# Recognizing a strand-rich face of ADP-ribose pyrophosphatase

An exposed protein strand presents two kinds of chemistry side by side: nonpolar side chains that favor burial, and backbone groups that need hydrogen-bond partners once water is displaced. This site on ADP-ribose pyrophosphatase from an Elusimicrobiota bacterium, built largely of strands and loops, posed both problems to a helical minibinder of 68 residues. No binder described here was made or tested, and all structures and binding effects were computed.

Target sequence: MSLTPGLAAGNWPERFSVRAYGLLLRDGKALMARSRFKGKTFVNFPGGGVEVGEAPVEALKREFREETGVEASVGPLIYASHGLHVSGQVPLQLVSLFWEVTVAGEPRLEGNGDDVVHNFWCALADAPRLEMFSADLEFLEWRLRHG

Starting binder: MTLKEQIEALKSNPEVSETLKREVRWVEAIARDILENGGPLGEELAARVLEYMIRQIKATVEWKRRNQ

Predicted starting complex, target first:
Amino acid sequence: MSLTPGLAAGNWPERFSVRAYGLLLRDGKALMARSRFKGKTFVNFPGGGVEVGEAPVEALKREFREETGVEASVGPLIYASHGLHVSGQVPLQLVSLFWEVTVAGEPRLEGNGDDVVHNFWCALADAPRLEMFSADLEFLEWRLRHG
Amino acid sequence: MTLKEQIEALKSNPEVSETLKREVRWVEAIARDILENGGPLGEELAARVLEYMIRQIKATVEWKRRNQ
């Protein structure tokens, strides 16, 4: 479901958030993060916001390590969101980017003491039943159709 | 119109705020990085990012017109 909270009510998002996320697959399951923001929880892929002056791959590595405790080896960029997605909590318009990633070690499953409640492995086919953020669901549905 | 022409039109459009025009430049820099470093799909996905940005800004302008 797309989050467009400001457009109908005259609240005009004047900023973009560029987000960089990683698809880590093992044995047909993807690593997912259950995150909390402003009392709401949602499921997304590990990653986070790109900072001004930071390359997207560097943002992905930084956020992935913070959330999972391991260093990601970043493969190809595989998807960019193209549906209209806005933040439900702040007036931001979202650009979400998804890379394939691998790791050598074992990702931490407990949360990071901040925004990530926990990480978990989920078969891609089961993931649409989770409370996924809209841009991540768009990517997931595309990936399920195109393998 | 090409994506480049559409983006230049947004940068000069008086209905697009100066804040959004700065965001256009930042997203263009992201798209350039994707084009140069994104691998086999880099060109396609850089274009998608720019198309998405254009679509979102046009939607914002249209909603402002309707709600003024």

The binder's second and third helices formed most of the interface, lying across target residues including Phe16, Val18, Leu77 and Val95. Each trial made substitutions in the binder and was compared with the reference, the best design up to that point.

## 1. Ile30 to Met

With Ile30 changed to Met, the binder was predicted to bind far worse. Ile30, in the second helix, had rested against the target's Val18 and Pro56, whereas the variant could not be placed reliably. Methionine is also nonpolar, but longer and unbranched, so shape probably mattered here.

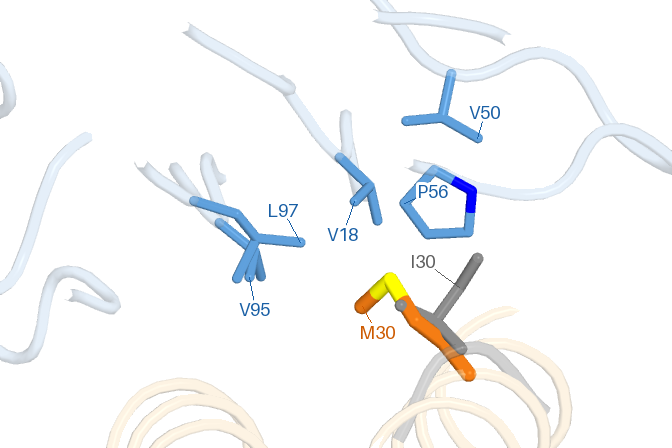
Ile30 to Met, laid onto the earlier pose near target Val18, Pro56 and Leu97, with the old side chain gray, the new one orange and target residues blue. The close-ups each come from a single predicted structure, whose polar contacts are dashed; a bond that most other predictions lack is treated as absent in the text.

## 2. Glu23 to Arg and Gly38 to Ser

When Glu23 became Arg and Gly38 became Ser, the modelled hold on the target was much weaker, and the pose uncertain. Glu23 had lain against the target's Arg15 and Phe16, hydrogen-bonding to the Phe16 backbone, while Gly38 had only grazed target Leu77. A positive charge beside Arg15 may have been repelled, although either substitution could have been responsible.

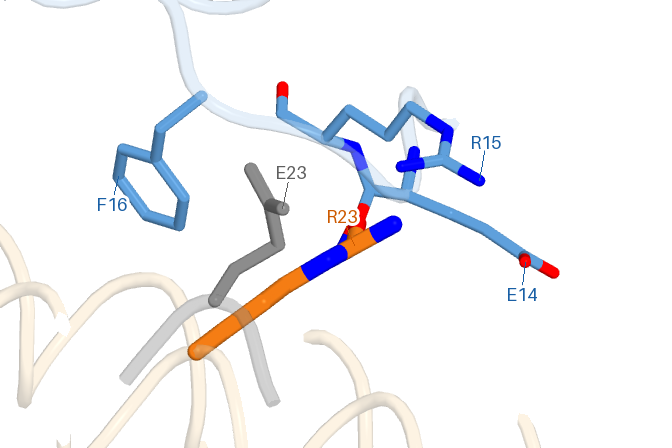
Glu23 to Arg, with target Glu14, Arg15 and Phe16.

## 3. Thr19 to Glu and Met53 to Ala

The variant combining Thr19 to Glu with Met53 to Ala was a far worse predicted binder than the reference and had no dependable pose. Thr19 had brushed the target's Glu14 and Arg15; Met53, in the third helix, had met its Phe16. Either an acid near Glu14 or the loss of nonpolar bulk might have been costly.

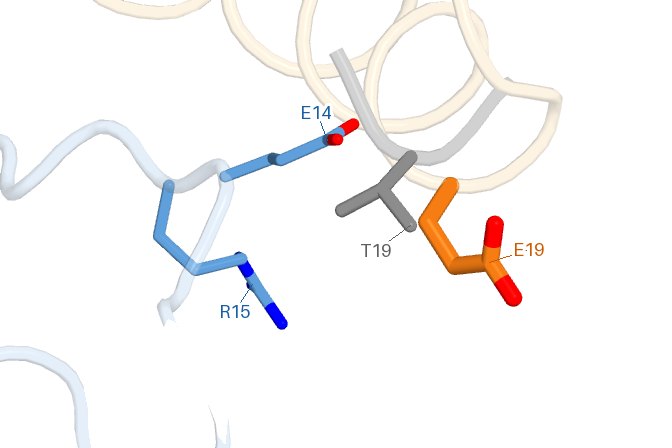
Thr19 to Glu, with target Glu14 and Arg15.

## 4. Ile30 to Ala and Arg55 to Glu

The binder with Ile30 to Ala and Arg55 to Glu was expected to bind much less avidly, and its placement was unresolved. Alanine offered little surface to the target's Val18 and Pro56, and glutamate could not donate the hydrogen bond that Arg55 had made to the target's His82 backbone. The two effects could not be separated.

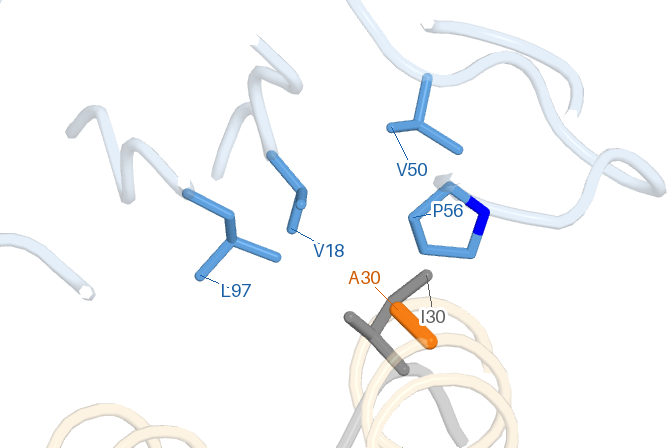
Ile30 to Ala, with target Val18, Pro56 and Leu97.

## 5. Trp26 to Arg and Leu41 to Arg

With Trp26 and Leu41 both changed to Arg, the binder was predicted to bind better. Trp26 had leaned on the target's Val18, whereas Arg26 hydrogen-bonded to the backbone of its Phe16 and Val50. In the loop between the second and third helices, Leu41 had touched target Ile78; Arg41 bonded to that residue's backbone and lay against target Trp142.

Binder Gly38 also gained a backbone-to-backbone hydrogen bond with target Leu77, while binder Ile30 lost contact with Pro56. Arginine's long reach and hydrogen-bond donors plausibly suited the exposed carbonyls, though neither substitution could be credited alone. Both entered the reference.

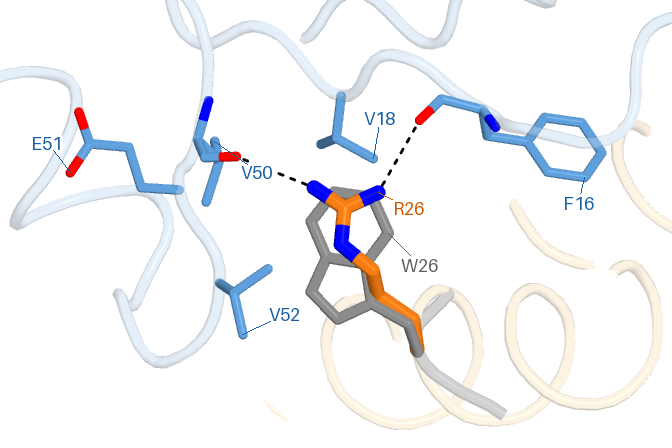
Trp26 to Arg, with target Phe16, Val18 and Val50.

## 6. Ile30 to Thr

When Ile30 became Thr, the target was held far more weakly in the prediction, although both residues touched its Val18. Threonine is branched like isoleucine, but smaller and polar. Together with the Met and Ala variants, this suggested a need for both nonpolar bulk and a particular shape.

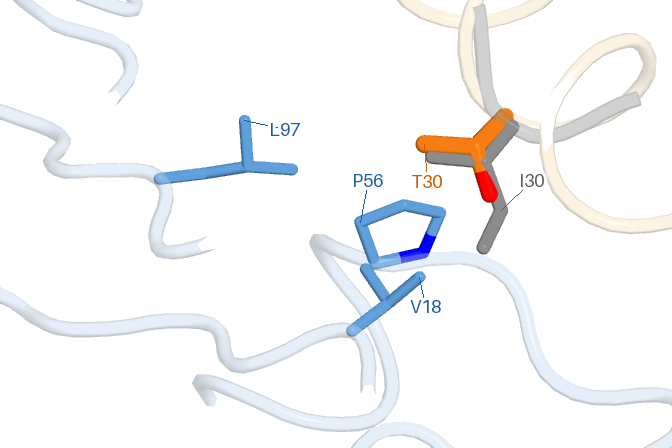
Ile30 to Thr, with target Val18, Pro56 and Leu97.

## 7. Thr19 to Arg and Asn67 to Phe

The variant with Thr19 to Arg and Asn67 to Phe was computed to be a much worse binder. Thr19 had contacted the target's Glu14, but Arg19 lay against its Arg15, bringing like charges together. Binder position 67 made no lasting contact as either residue. Repulsion was a plausible but unproven cause, and new contacts from binder Arg41 to Ile78 and binder Trp63 to Gly10 did not compensate.

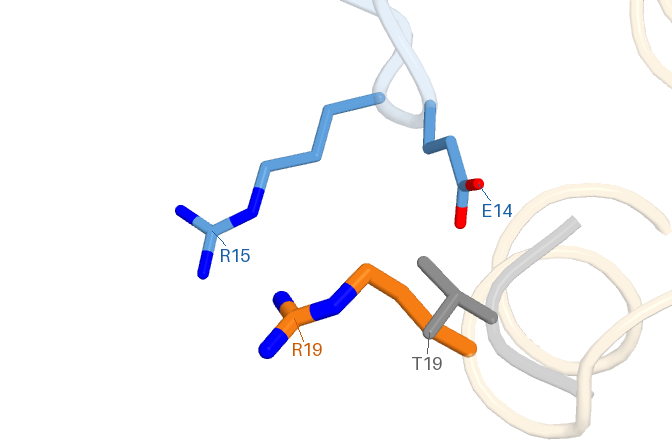
Thr19 to Arg, with target Glu14 and Arg15.

## 8. Glu23 to Gln and Arg26 to Met

The binder with Glu23 to Gln and Arg26 to Met was expected to bind far less avidly. Gln23 kept glutamate's contacts with the target's Arg15 and Phe16 but lacked its charge. Met26 gave up arginine's backbone hydrogen bonds and scarcely reached Phe16.

Binder Ser17 and Leu20 also lost target Glu14, and binder Val27 lost Phe16, while the third helix gained contacts with target Gly10 and Trp12. Either substitution might have loosened the second helix.

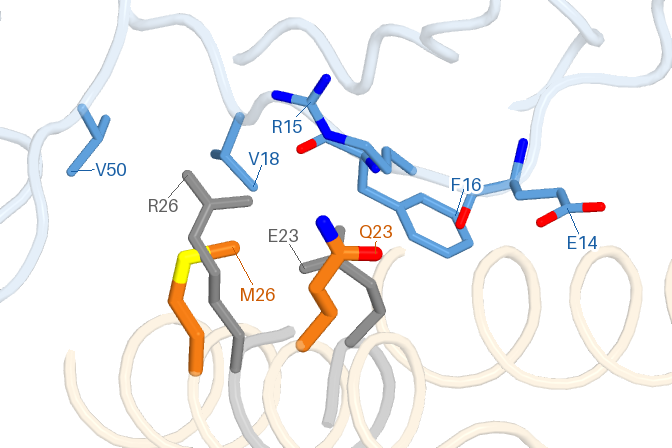
Glu23 to Gln and Arg26 to Met, with target Arg15, Phe16 and Val50.

## 9. Asp33 to Ser and Trp63 to Ile

With Asp33 changed to Ser and Trp63 to Ile, predicted binding was far worse, and no trustworthy pose emerged. Asp33 had met the target's Pro56, and Trp63 its Trp12. Both replacements were smaller; losing the contact between two broad aromatic rings was one possible explanation.

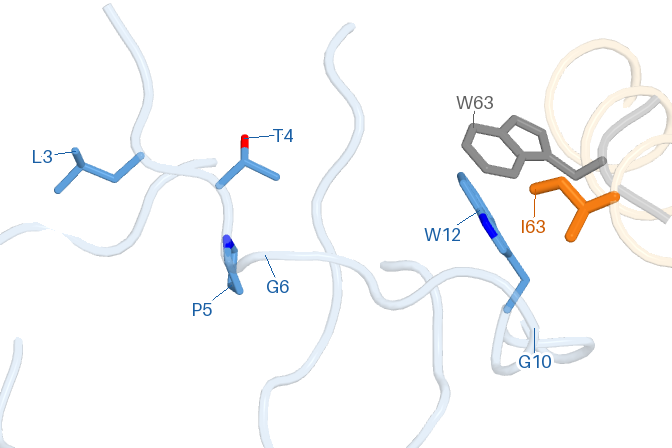
Trp63 to Ile, with target Gly10 and Trp12.

## 10. Glu23 to Asp and Leu45 to Pro

When Glu23 became Asp and Leu45 became Pro, the computed hold was much weaker and the pose uncertain. Aspartate kept the charge but shortened the reach toward the target's Phe16 backbone. Leu45 had covered target Leu77, Ile78, Tyr79 and Ala80, and proline could have both reduced that cover and distorted the third helix.

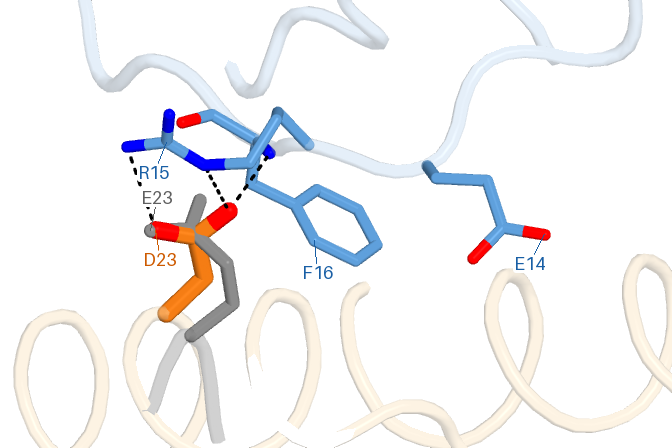
Glu23 to Asp, with target Glu14, Arg15 and Phe16.

## 11. Leu20 to Gln and Glu23 to Met

The variant with Leu20 to Gln and Glu23 to Met was a far worse predicted binder and could not be positioned with confidence. Leu20 had rested on the target's Glu14, and methionine lacked the carboxylate that Glu23 had offered to its Phe16 backbone. Every replacement of Glu23 had fared poorly, suggesting that charge and length both mattered, but each had come with a second substitution.

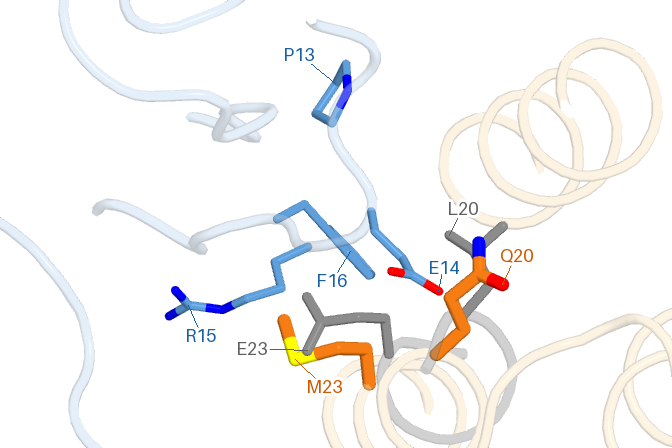
Leu20 to Gln and Glu23 to Met, with target Glu14, Arg15 and Phe16.

## 12. Arg41 to Lys

The binder with Arg41 to Lys was expected to bind much less avidly. Lysine only skimmed the target's Leu77, Ile78 and Trp142, losing the hydrogen bond to the Ile78 backbone, and the bond between binder Gly38 and Leu77 also disappeared. Since the charge was unchanged, arginine's flat guanidinium group and greater reach probably made the difference.

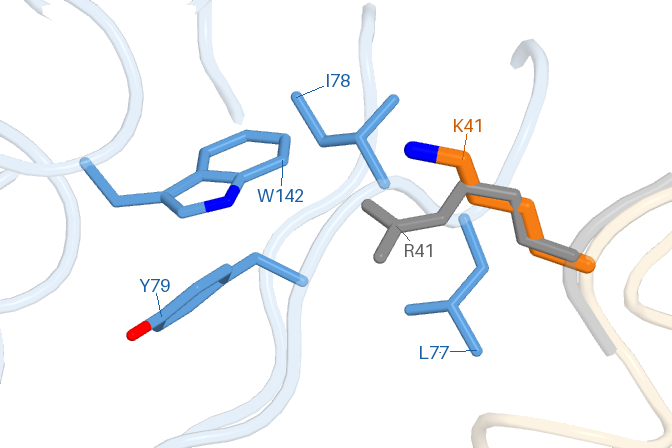
Arg41 to Lys, with target Leu77, Ile78 and Trp142.

## 13. Ile7 to Ala

With Ile7 changed to Ala, the binder was predicted to bind better. This position in the first helix made no steady contact with the target before or after. Binder Ile30 regained target Pro56, while binder Ser17 lost its hydrogen bond to target Glu14. The contacts did not clearly explain the gain, which may have been indirect. Ala7 joined the reference.

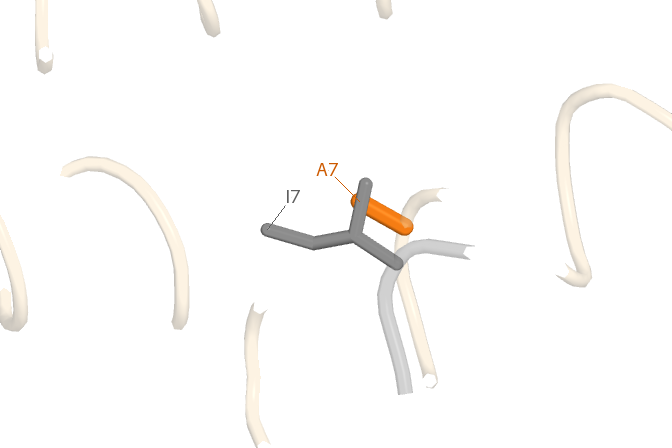
Ile7 to Ala, with no target residue near enough to be drawn.

## 14. Thr60 to Ser

When Thr60 became Ser, the modelled hold on the target was weaker. Serine, in the third helix, still touched the target's Trp12 but lost threonine's hydrogen bond to it. Contacts from binder Ile30 to Pro56 and binder Lys64 to Glu14 also lapsed. In this setting, threonine's methyl group may have helped to orient its hydroxyl.

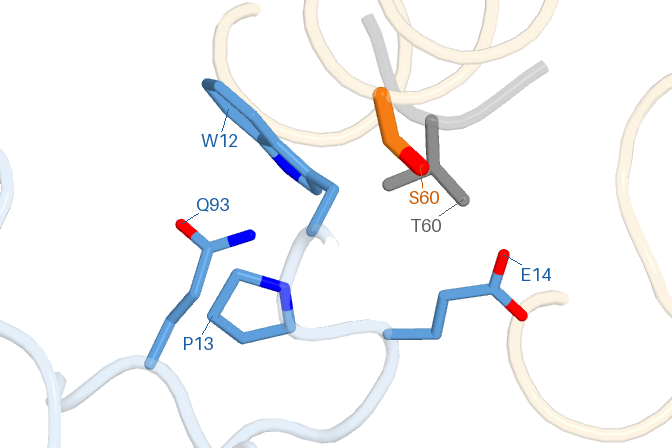
Thr60 to Ser, with target Trp12, Glu14 and Gln93.

## 15. Gly38 to Ser and Met53 to Ala

The variant with Gly38 to Ser and Met53 to Ala was computed to be a far worse binder, with no reliable pose. An added side chain might have hindered Gly38's backbone bond to the target's Leu77, while alanine removed most of the bulk that had met its Phe16. Both had appeared in earlier unfavorable pairs, but neither was tried alone.

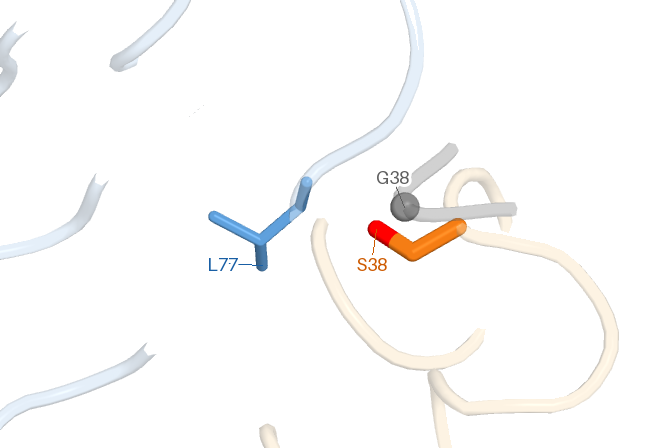
Gly38 to Ser, with target Leu77.

## 16. Val27 to Leu and Thr60 to Ser

The binder with Val27 to Leu and Thr60 to Ser was expected to bind more avidly than the reference. Leu27, like valine, lay against the target's Phe16, and Ser60 again touched its Trp12 without a hydrogen bond. Binder Tyr52 gained a hydrogen bond to target Gln93, while binder Met53 lost contact with Phe16.

Because Ser60 alone had been unfavorable in the same reference, the gain pointed to Leu27, whose longer side chain perhaps fitted the aromatic ring better. Both substitutions were kept.

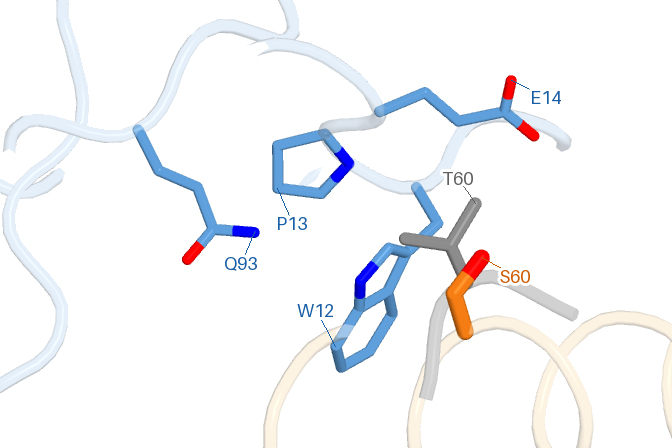
Thr60 to Ser in the paired variant, with target Trp12, Glu14 and Gln93.

## What the predictions favored

The design from trial 16 was the best overall, with a confidently modelled interface and far better predicted binding than the start. It carried Ile7 to Ala, Trp26 to Arg, Val27 to Leu, Leu41 to Arg and Thr60 to Ser.

Final binder: MTLKEQAEALKSNPEVSETLKREVRRLEAIARDILENGGPRGEELAARVLEYMIRQIKASVEWKRRNQ

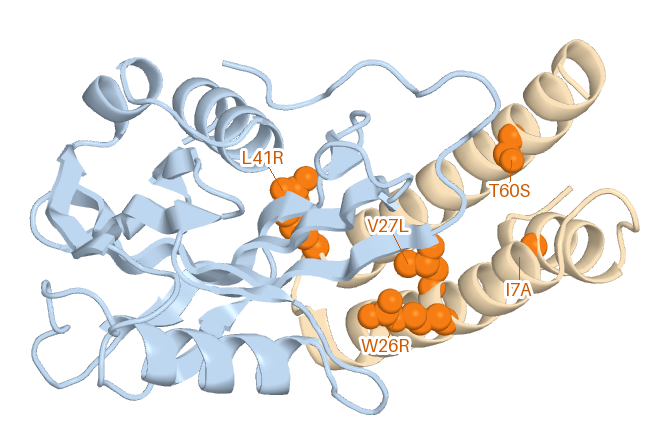
The final complex, with the target pale blue, the binder pale orange and side chains differing from the start as orange spheres.

The predictions favored a closely fitted nonpolar center, with binder Leu27 on the target's Phe16 and Ile30 on its Val18 and Pro56. Binder Leu45 along target residues 77 to 80 and Trp63 against target Trp12 extended that surface, though their individual contributions were not isolated.

Around this center, the favored binder positions reached the target's backbone: Glu23 bonded to Phe16, Arg26 to Phe16 and Val50, Gly38 to Leu77, and Arg41 to Ile78. The clearest things to avoid were Met or Thr at binder position 30, Lys at 41, and Ser at 60 without Leu27. Paired substitutions also cautioned against replacing Glu23 or Gly38, shrinking Met53, putting proline in the third helix, or placing a positive charge beside the target's Arg15.